A tryptophan sits on one helix of the target, an HxlR-family transcriptional regulator from Dyella, offering its broad indole ring to a 73-residue minibinder.

Target sequence: MIQDEATTYVCPVELALQAIVGKWKPAILWELTAGARRFSELQSALPGIAHKVLSQQLAQLQRDGMVMRSEPASDAPPGYMLTLLGGTLRPALDALAQWGKAHGDRVSANAQEMNRHR

Starting binder sequence: SNDDDLDYDDEYVAFLRRPLAALREEIDEAEAAGGSPEVLNSSGLSLATLRLIYLILSAQLRHAERKLRAKRQ

Backbone model:
């Protein structure tokens, strides 16, 4: 029990990782880097996600300050968008996407099957 | 209390472990060759970037394993 002072410090890298940990959060955030999306557009972009799961993941991302509701244009329903803080995750999300693209063939058989939905 | 528990199974854990294993080999090779953190590999990724990706995927794997273990209790 010698490192009590160290346990009160939250490493900034670990704090950032907690914001994106989960099967769906990186994919949701990645979709939102391209702009605001309505709920149905997010669900269509993430094959296999249950409506309840997407709703809960979005609520958690909002509570963590990564995502906010977008203001509707006129009569459109509100969508979701990255906050300024959520937008700062873009370099990490780009790195993941670049690595995944470059190495898709080496990991792709099961990954493509998990991502391929009927 | 997270309703995404049904999304975690052995297949998803294996999906995370494979890229982690490939990534660790790549990092170990670059470190053994004395690579600078800023030098880019053939894919255009620096050693510093590969290490970051490794931390991210390791956190994802630990989370998935924790979820799967809790589901099986």
């Amino acid at each position: 029990m010698i490192q009590d002072e160290a346990t009160t410090y939250v490493c900034p890298v670990e704090l950032a990782l907690q914001a994106i940990v989960g099967k769906w959060k990186p994919a949701i955030l990645w979709e939102l880097t391209a702009g605001a999306r309505r709920f149905s557009e997010l669900q269509s972009a993430l094959p296999g996600i249950a409506h309840k799961v997407l709703s809960q993941q979005l609520a958690q991302l909002q509570r963590d300050g990564m995502v906010m509701r977008s203001e509707p244009a006129s009569d459109a329903p509100p969508g979701y968008m990255l906050t300024l803080l959520g937008g700062t995750l873009r370099p990490a999300l780009d790195a993941l996407a670049q690595w995944g693209k470059a190495h898709g063939d080496r990991v792709s058989a099961n990954a493509q099957e998990m991502n391929r939905h009927r | 209390s997270n309703d995404d528990d049904l999304d975690y199974d052995d297949e998803y854990v294996a999906f995370l472990r494979r890229p982690l294993a490939a990534l660790r080999e790549e990092i170990d090779e670059a470190e053994a060759a004395g690579g600078s953190p800023e030098v880019l590999n053939s894919s255009g990724l620096s050693l510093a970037t590969l290490r970051l990706i490794y931390l991210i995927l390791s956190a994802q794997l630990r989370h998935a394993e924790r979820k799967l273990r809790a589901k099986r209790q």

That tryptophan is W99, and both binder helices lean against it, as does the loop between them. The second helix also runs past the target's L96, L17 and V21, while the binder's N-terminal loop meets target residues K23 and W24. All structures and binding effects here are computed, with none measured experimentally. Each candidate is built on the current lead, the best design so far, and replaces it only by ranking higher.

The first candidate combines N2T and P19Y. Binder N2, in the N-terminal loop, has no lasting contact, while P19, in the first helix, rests against target W99 and V107. For predicted binding, the pair is detrimental, and the starting design remains the lead. No reliable pose emerges, though tyrosine may be too bulky for the space proline occupies.

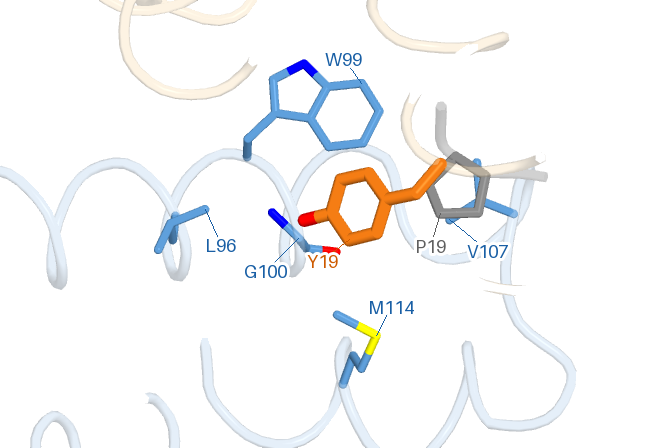
P19Y near target W99 and V107, with the old side chain in gray, the new one in orange and target residues in blue. Dashes in these pictures mark polar contacts in a single prediction; the text goes by what most predictions agree on, which may be fewer bonds.

L45Q changes a leucine in the binder's connecting loop that lies against target Q98 and W99. The variant is predicted to engage the target about as strongly as the current lead and is not kept. Glutamine retains both contacts and hydrogen-bonds to the backbone of target A95, which may offset the loss of nonpolar surface.

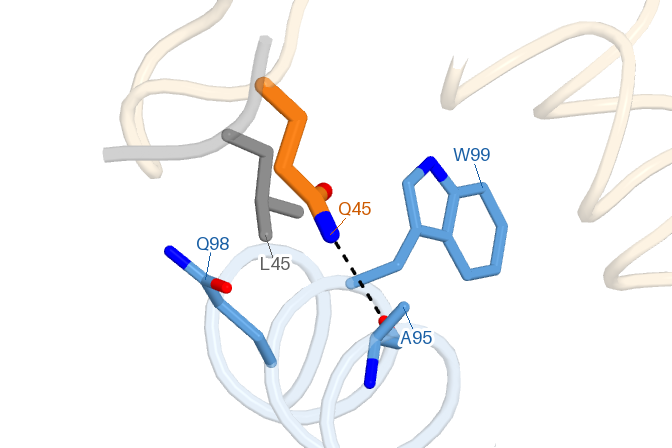
L45Q beside target A95, Q98 and W99.

L45Y replaces the same leucine, and Q60S shortens a second-helix glutamine that touches target V21 and G22 and hydrogen-bonds to the G22 backbone. With these substitutions, predicted affinity falls sharply, so the lead stands. The complex cannot be modelled with confidence. Serine may be too short to reach G22, but the tyrosine could also be responsible.

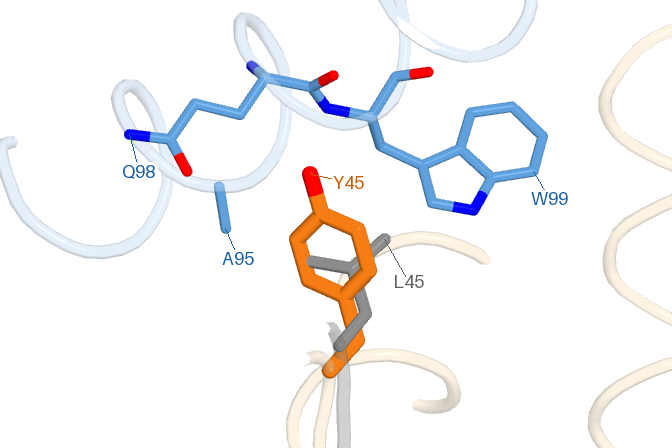
L45Y with target A95, Q98 and W99.

Next come D7P and I53K. Binder D7 hydrogen-bonds to target W24 and, through its backbone, to K23, while I53, in the second helix, contacts target A95 and W99. The computed verdict is far worse, with no dependable pose, and both are dropped. Proline lacks a backbone NH and lysine brings charge to a nonpolar patch, so either could disrupt the interface.

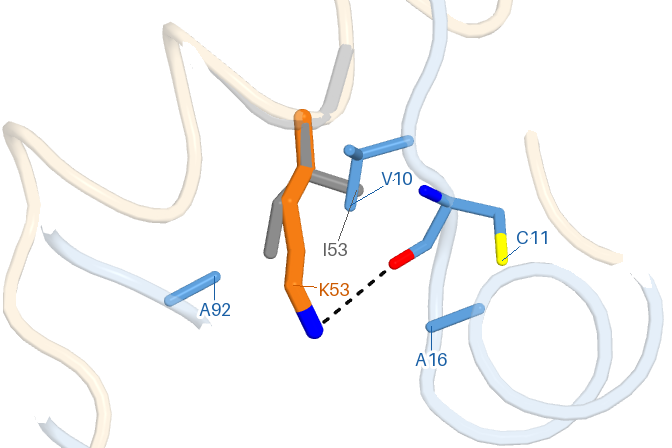
I53K, with the old binder laid onto the new pose, near target V10, C11, A16 and A92.

A22I enlarges an alanine in the binder's first helix that has no consistent partner on the target. The predicted consequence for complex formation is a gain, and this candidate becomes the current lead. Isoleucine reaches target W99, probably covering nonpolar surface that a methyl group cannot. Elsewhere, binder Q60 loses its packing against target G22.

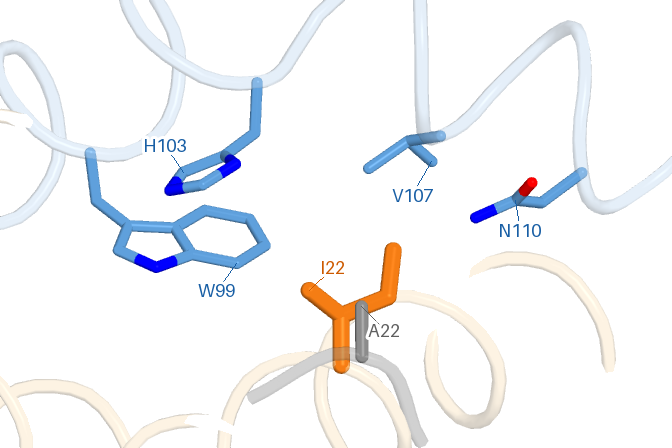
A22I among target W99, H103, V107 and N110.

L52Q and I53P alter neighbours in the binder's second helix. L52 only grazes target V13, A92 and A95, whereas I53 sits against A95 and W99. After these substitutions, expected affinity is much lower, and the lead is unchanged. No trustworthy pose is available. A proline within the helix plausibly distorts it, although its effect cannot be separated from that of the glutamine.

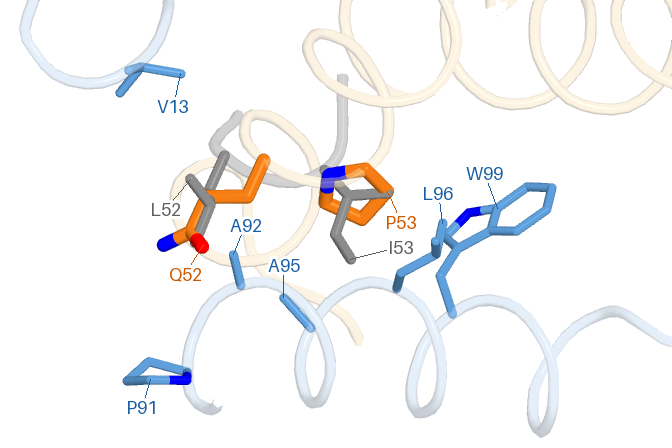
I53P and L52Q near target V13, A92, A95 and W99.

Another candidate pairs N2W with I56W. In the current lead, binder N2 makes a backbone hydrogen bond to target Q56, and binder I56, in the second helix, touches target L17 and L96. As far as modelled binding goes, the pair is roughly neutral and is set aside. W2 has no stable contact, while W56 keeps the old partners and adds target I20, P26, A92 and L93. There appears to be room for a large ring, but losses at position 2 and between binder L57 and target L96 may cancel any benefit.

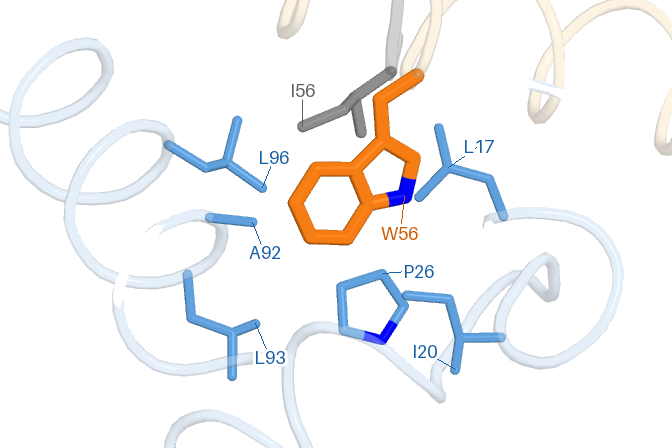
I56W among target L17, I20, P26, A92, L93 and L96.

R18K and R62K exchange an arginine for lysine in each binder helix. R18 touches target N110, and R62 forms a salt bridge with target E14. This variant is expected to bind about as strongly as the current lead, which stays. K18 only brushes target R106 and K62 loses the bridge, while binder E11 gains one with target R118. Either the arginine contacts matter little or the new pairing compensates.

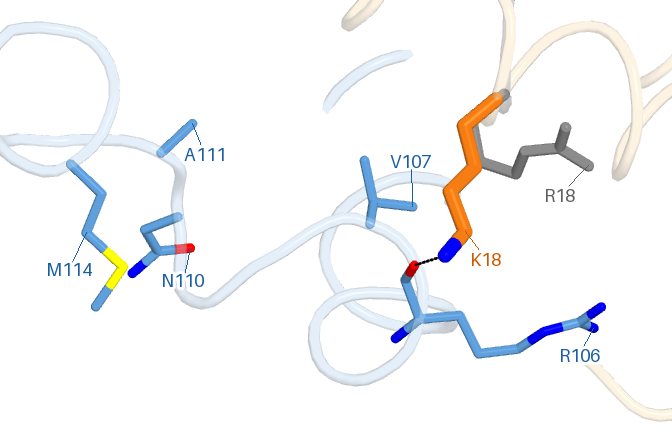
R18K near target R106, V107 and N110.

L45F puts an aromatic ring in place of the loop leucine that meets target Q98 and W99. Predicted affinity rises, and the current lead now carries both A22I and L45F. Phenylalanine keeps those partners and extends to target A102. Its broader face probably covers this helix more fully, outweighing the contacts lost between binder G44 and target Q98 and between binder L55 and target V13.

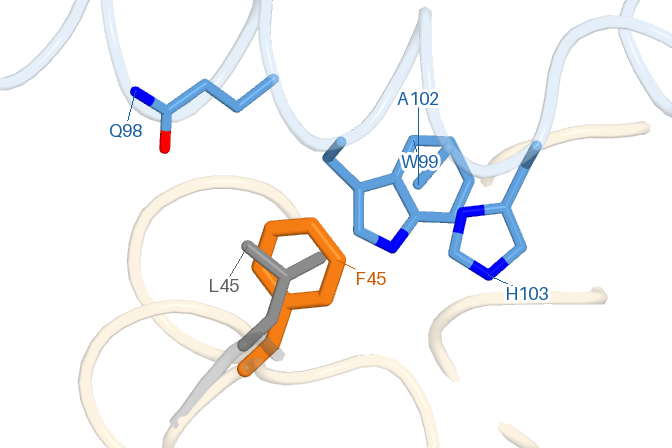
L45F beside target Q98, W99, A102 and H103.

D7Y and Y8D swap adjacent residues in the binder's N-terminal loop. Both lie against target K23, and Y8 also hydrogen-bonds to its backbone. The prediction comes out worse, and the swap is discarded. Y7 finds no steady partner and D8 scarcely reaches K23, suggesting that these side chains need their particular positions to hold the lysine.

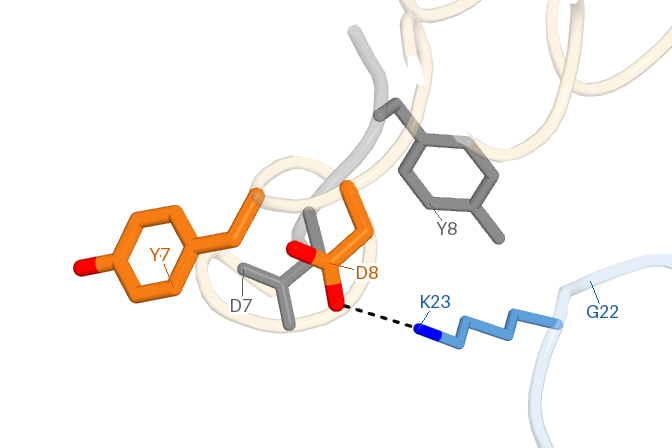
Y8D and D7Y beside target G22 and K23.

I22V trims the binder isoleucine, now touching target W99 and R106, while F45L removes the ring lying on Q98, W99 and A102. The computed effect on binding is a loss, so the lead keeps I22 and F45. Valine contacts W99 and V107, and leucine no longer reaches A102, though the loop regains backbone hydrogen bonds to Q98. Undoing L45F likely contributes, while the share of I22V is unknown.

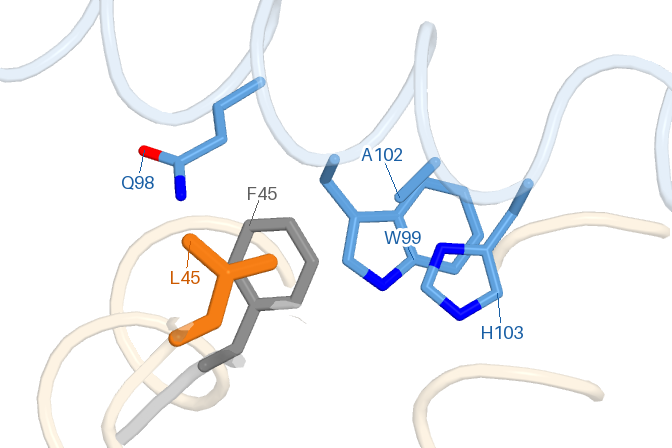
F45L with target Q98, W99, A102 and H103.

F45D replaces that same ring, together with D4L at a binder loop position that only skims target Q56. Modelled affinity is lower after these substitutions, and neither is retained. L4 has no lasting contact, D45 makes only glancing contact with target W99 and H103, and binder D3 loses its salt bridge to target K52. A short carboxylate is probably a poor cover for the surface beneath the ring, but D4L may contribute too.

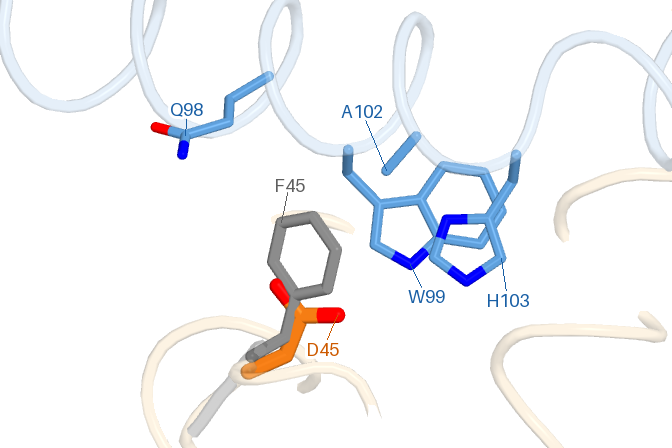
F45D near target Q98, W99, A102 and H103.

P19A and L23A place alanines a turn apart in the binder's first helix. Both original residues contact target W99, and P19 also meets V107. The pair is predicted to benefit binding and joins A22I and L45F in the current lead. The alanines keep those contacts, binder I22 adds target H103 and V107, and binder R18 hydrogen-bonds to the V107 backbone. Small, helix-favoring side chains may let the helix settle closer, though neither substitution is tested alone.

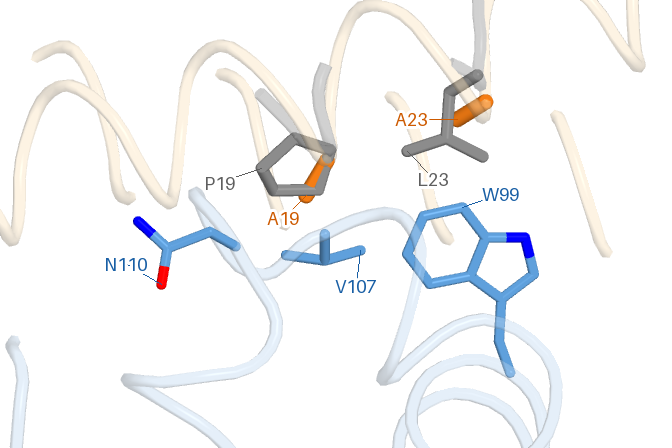
P19A and L23A near target W99, V107 and N110.

R18D reverses the charge of that arginine, which now lies along target V107, S108 and A109. The variant is computed to hold the target about as well as the current lead and is not adopted. Aspartate loses the hydrogen bond and only grazes target V107, N110, A111 and M114, suggesting that the arginine's contacts add little.

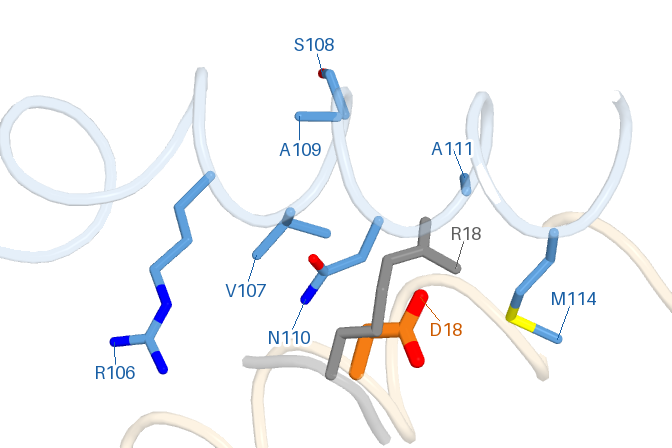
R18D alongside target V107, S108, A109 and N110.

S43G removes a side chain in the binder's connecting loop that lightly touches target H103. Predicted affinity stays about where it was, and so the lead is unchanged. Glycine makes no regular contact, and binder E26 stops packing against H103. The serine side chain seems dispensable at this edge of the site.

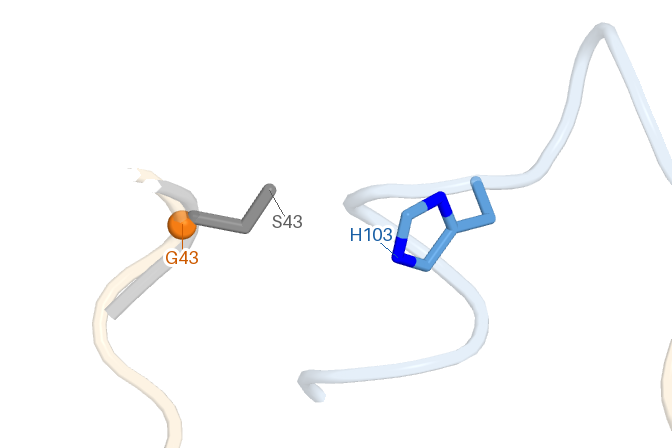
S43G near target H103.

R18H puts histidine in place of the binder arginine beside target V107, S108 and A109. The prediction shows no real difference, and arginine stays. Histidine hydrogen-bonds to the backbone of target R106 and touches V107 and N110. Taken with the lysine and aspartate variants, this points to a tolerant position with little charge preference.

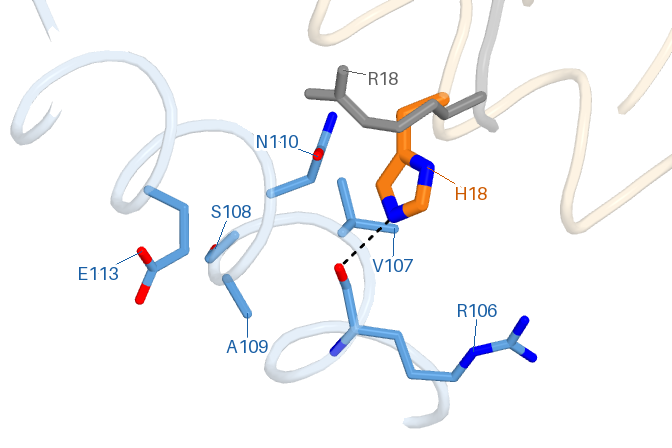
R18H alongside target R106, V107 and N110.

F15G and I53W change one residue in each binder helix, where F15 rests on target V107 and I53 on W99. For modelled complex formation the result is a large loss, and the lead holds. G15 hardly reaches V107, and binder I22 loses that contact, while W53 spreads over target A92, A95, L96 and W99. Glycine may loosen the first helix, or tryptophan may wedge the surfaces apart despite its added contacts.

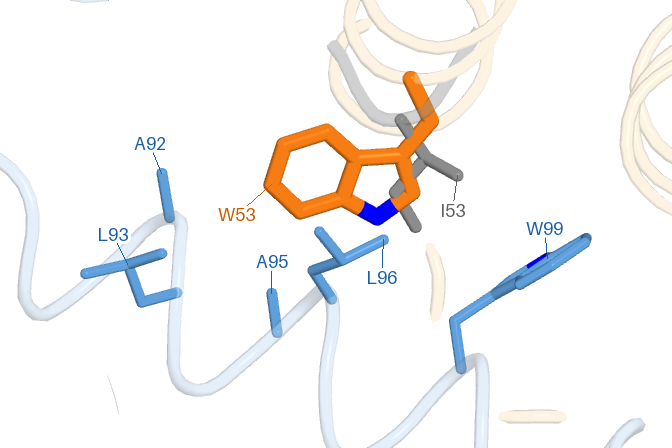
I53W among target A92, A95, L96 and W99.

D4Q changes a binder loop residue now in faint contact with target V53 and Q57, and H63I a second-helix residue lying against target V21. After these substitutions, predicted affinity is much lower, and both are rejected. Q4 brushes the target's Q60 and I63 still meets V21. Binder D7 loses its hydrogen bond to target W24, and binder A59 its contact with L17, but these shifts do not clearly explain so large a drop.

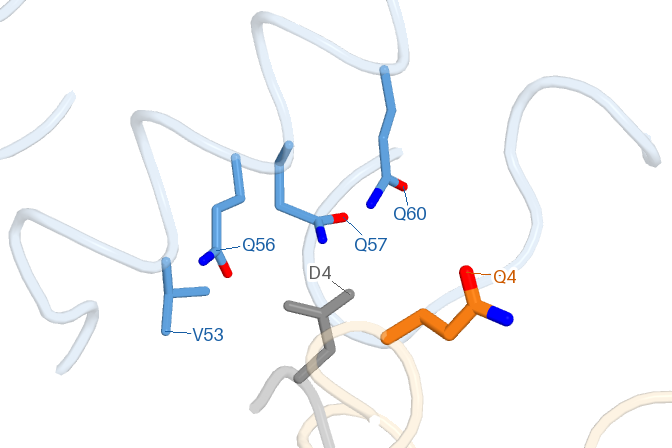
D4Q near target V53, Q56, Q57 and Q60.

The best design overall carries P19A, A22I, L23A and L45F. It ranks far above the starting binder in predicted binding, and its interface is modelled with confidence.

Final binder sequence: SNDDDLDYDDEYVAFLRRALAIAREEIDEAEAAGGSPEVLNSSGFSLATLRLIYLILSAQLRHAERKLRAKRQ

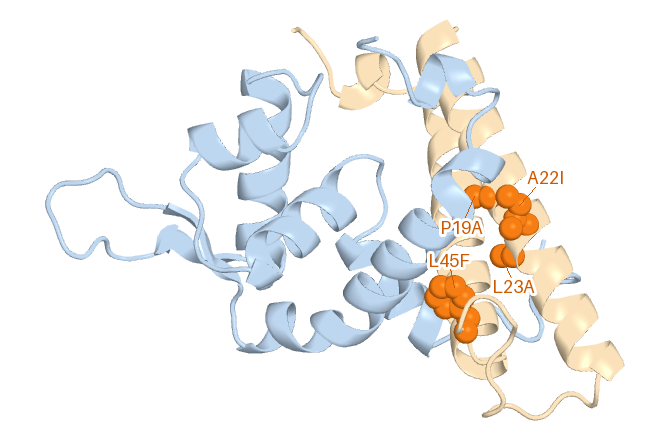
The whole final complex, with the target in pale blue, the binder in pale orange and side chains that differ from the start as orange spheres.

The predictions favor a binder that fits closely around target W99 and its neighbours. That means isoleucine at binder position 22, phenylalanine at 45 to span target Q98, W99 and A102, and alanines at 19 and 23, which are supported only as a pair. Isoleucine is best left at 53, since every candidate replacing it fares far worse, always with a second substitution present.

Across the rest of the site, the favored design keeps binder D7 and Y8 hydrogen-bonded to target K23 and W24, a nonpolar residue at 56 against target L17 and L96, and binder Q60 and H63 against target V21, with Q60 also bonding to the G22 backbone. Binder positions 18 and 43 tolerate the changes tried. On the evidence of paired substitutions, the predictions discourage a bulky ring at 19, a negative charge at 45, glycine at 15, and charge, proline or extra bulk at 53.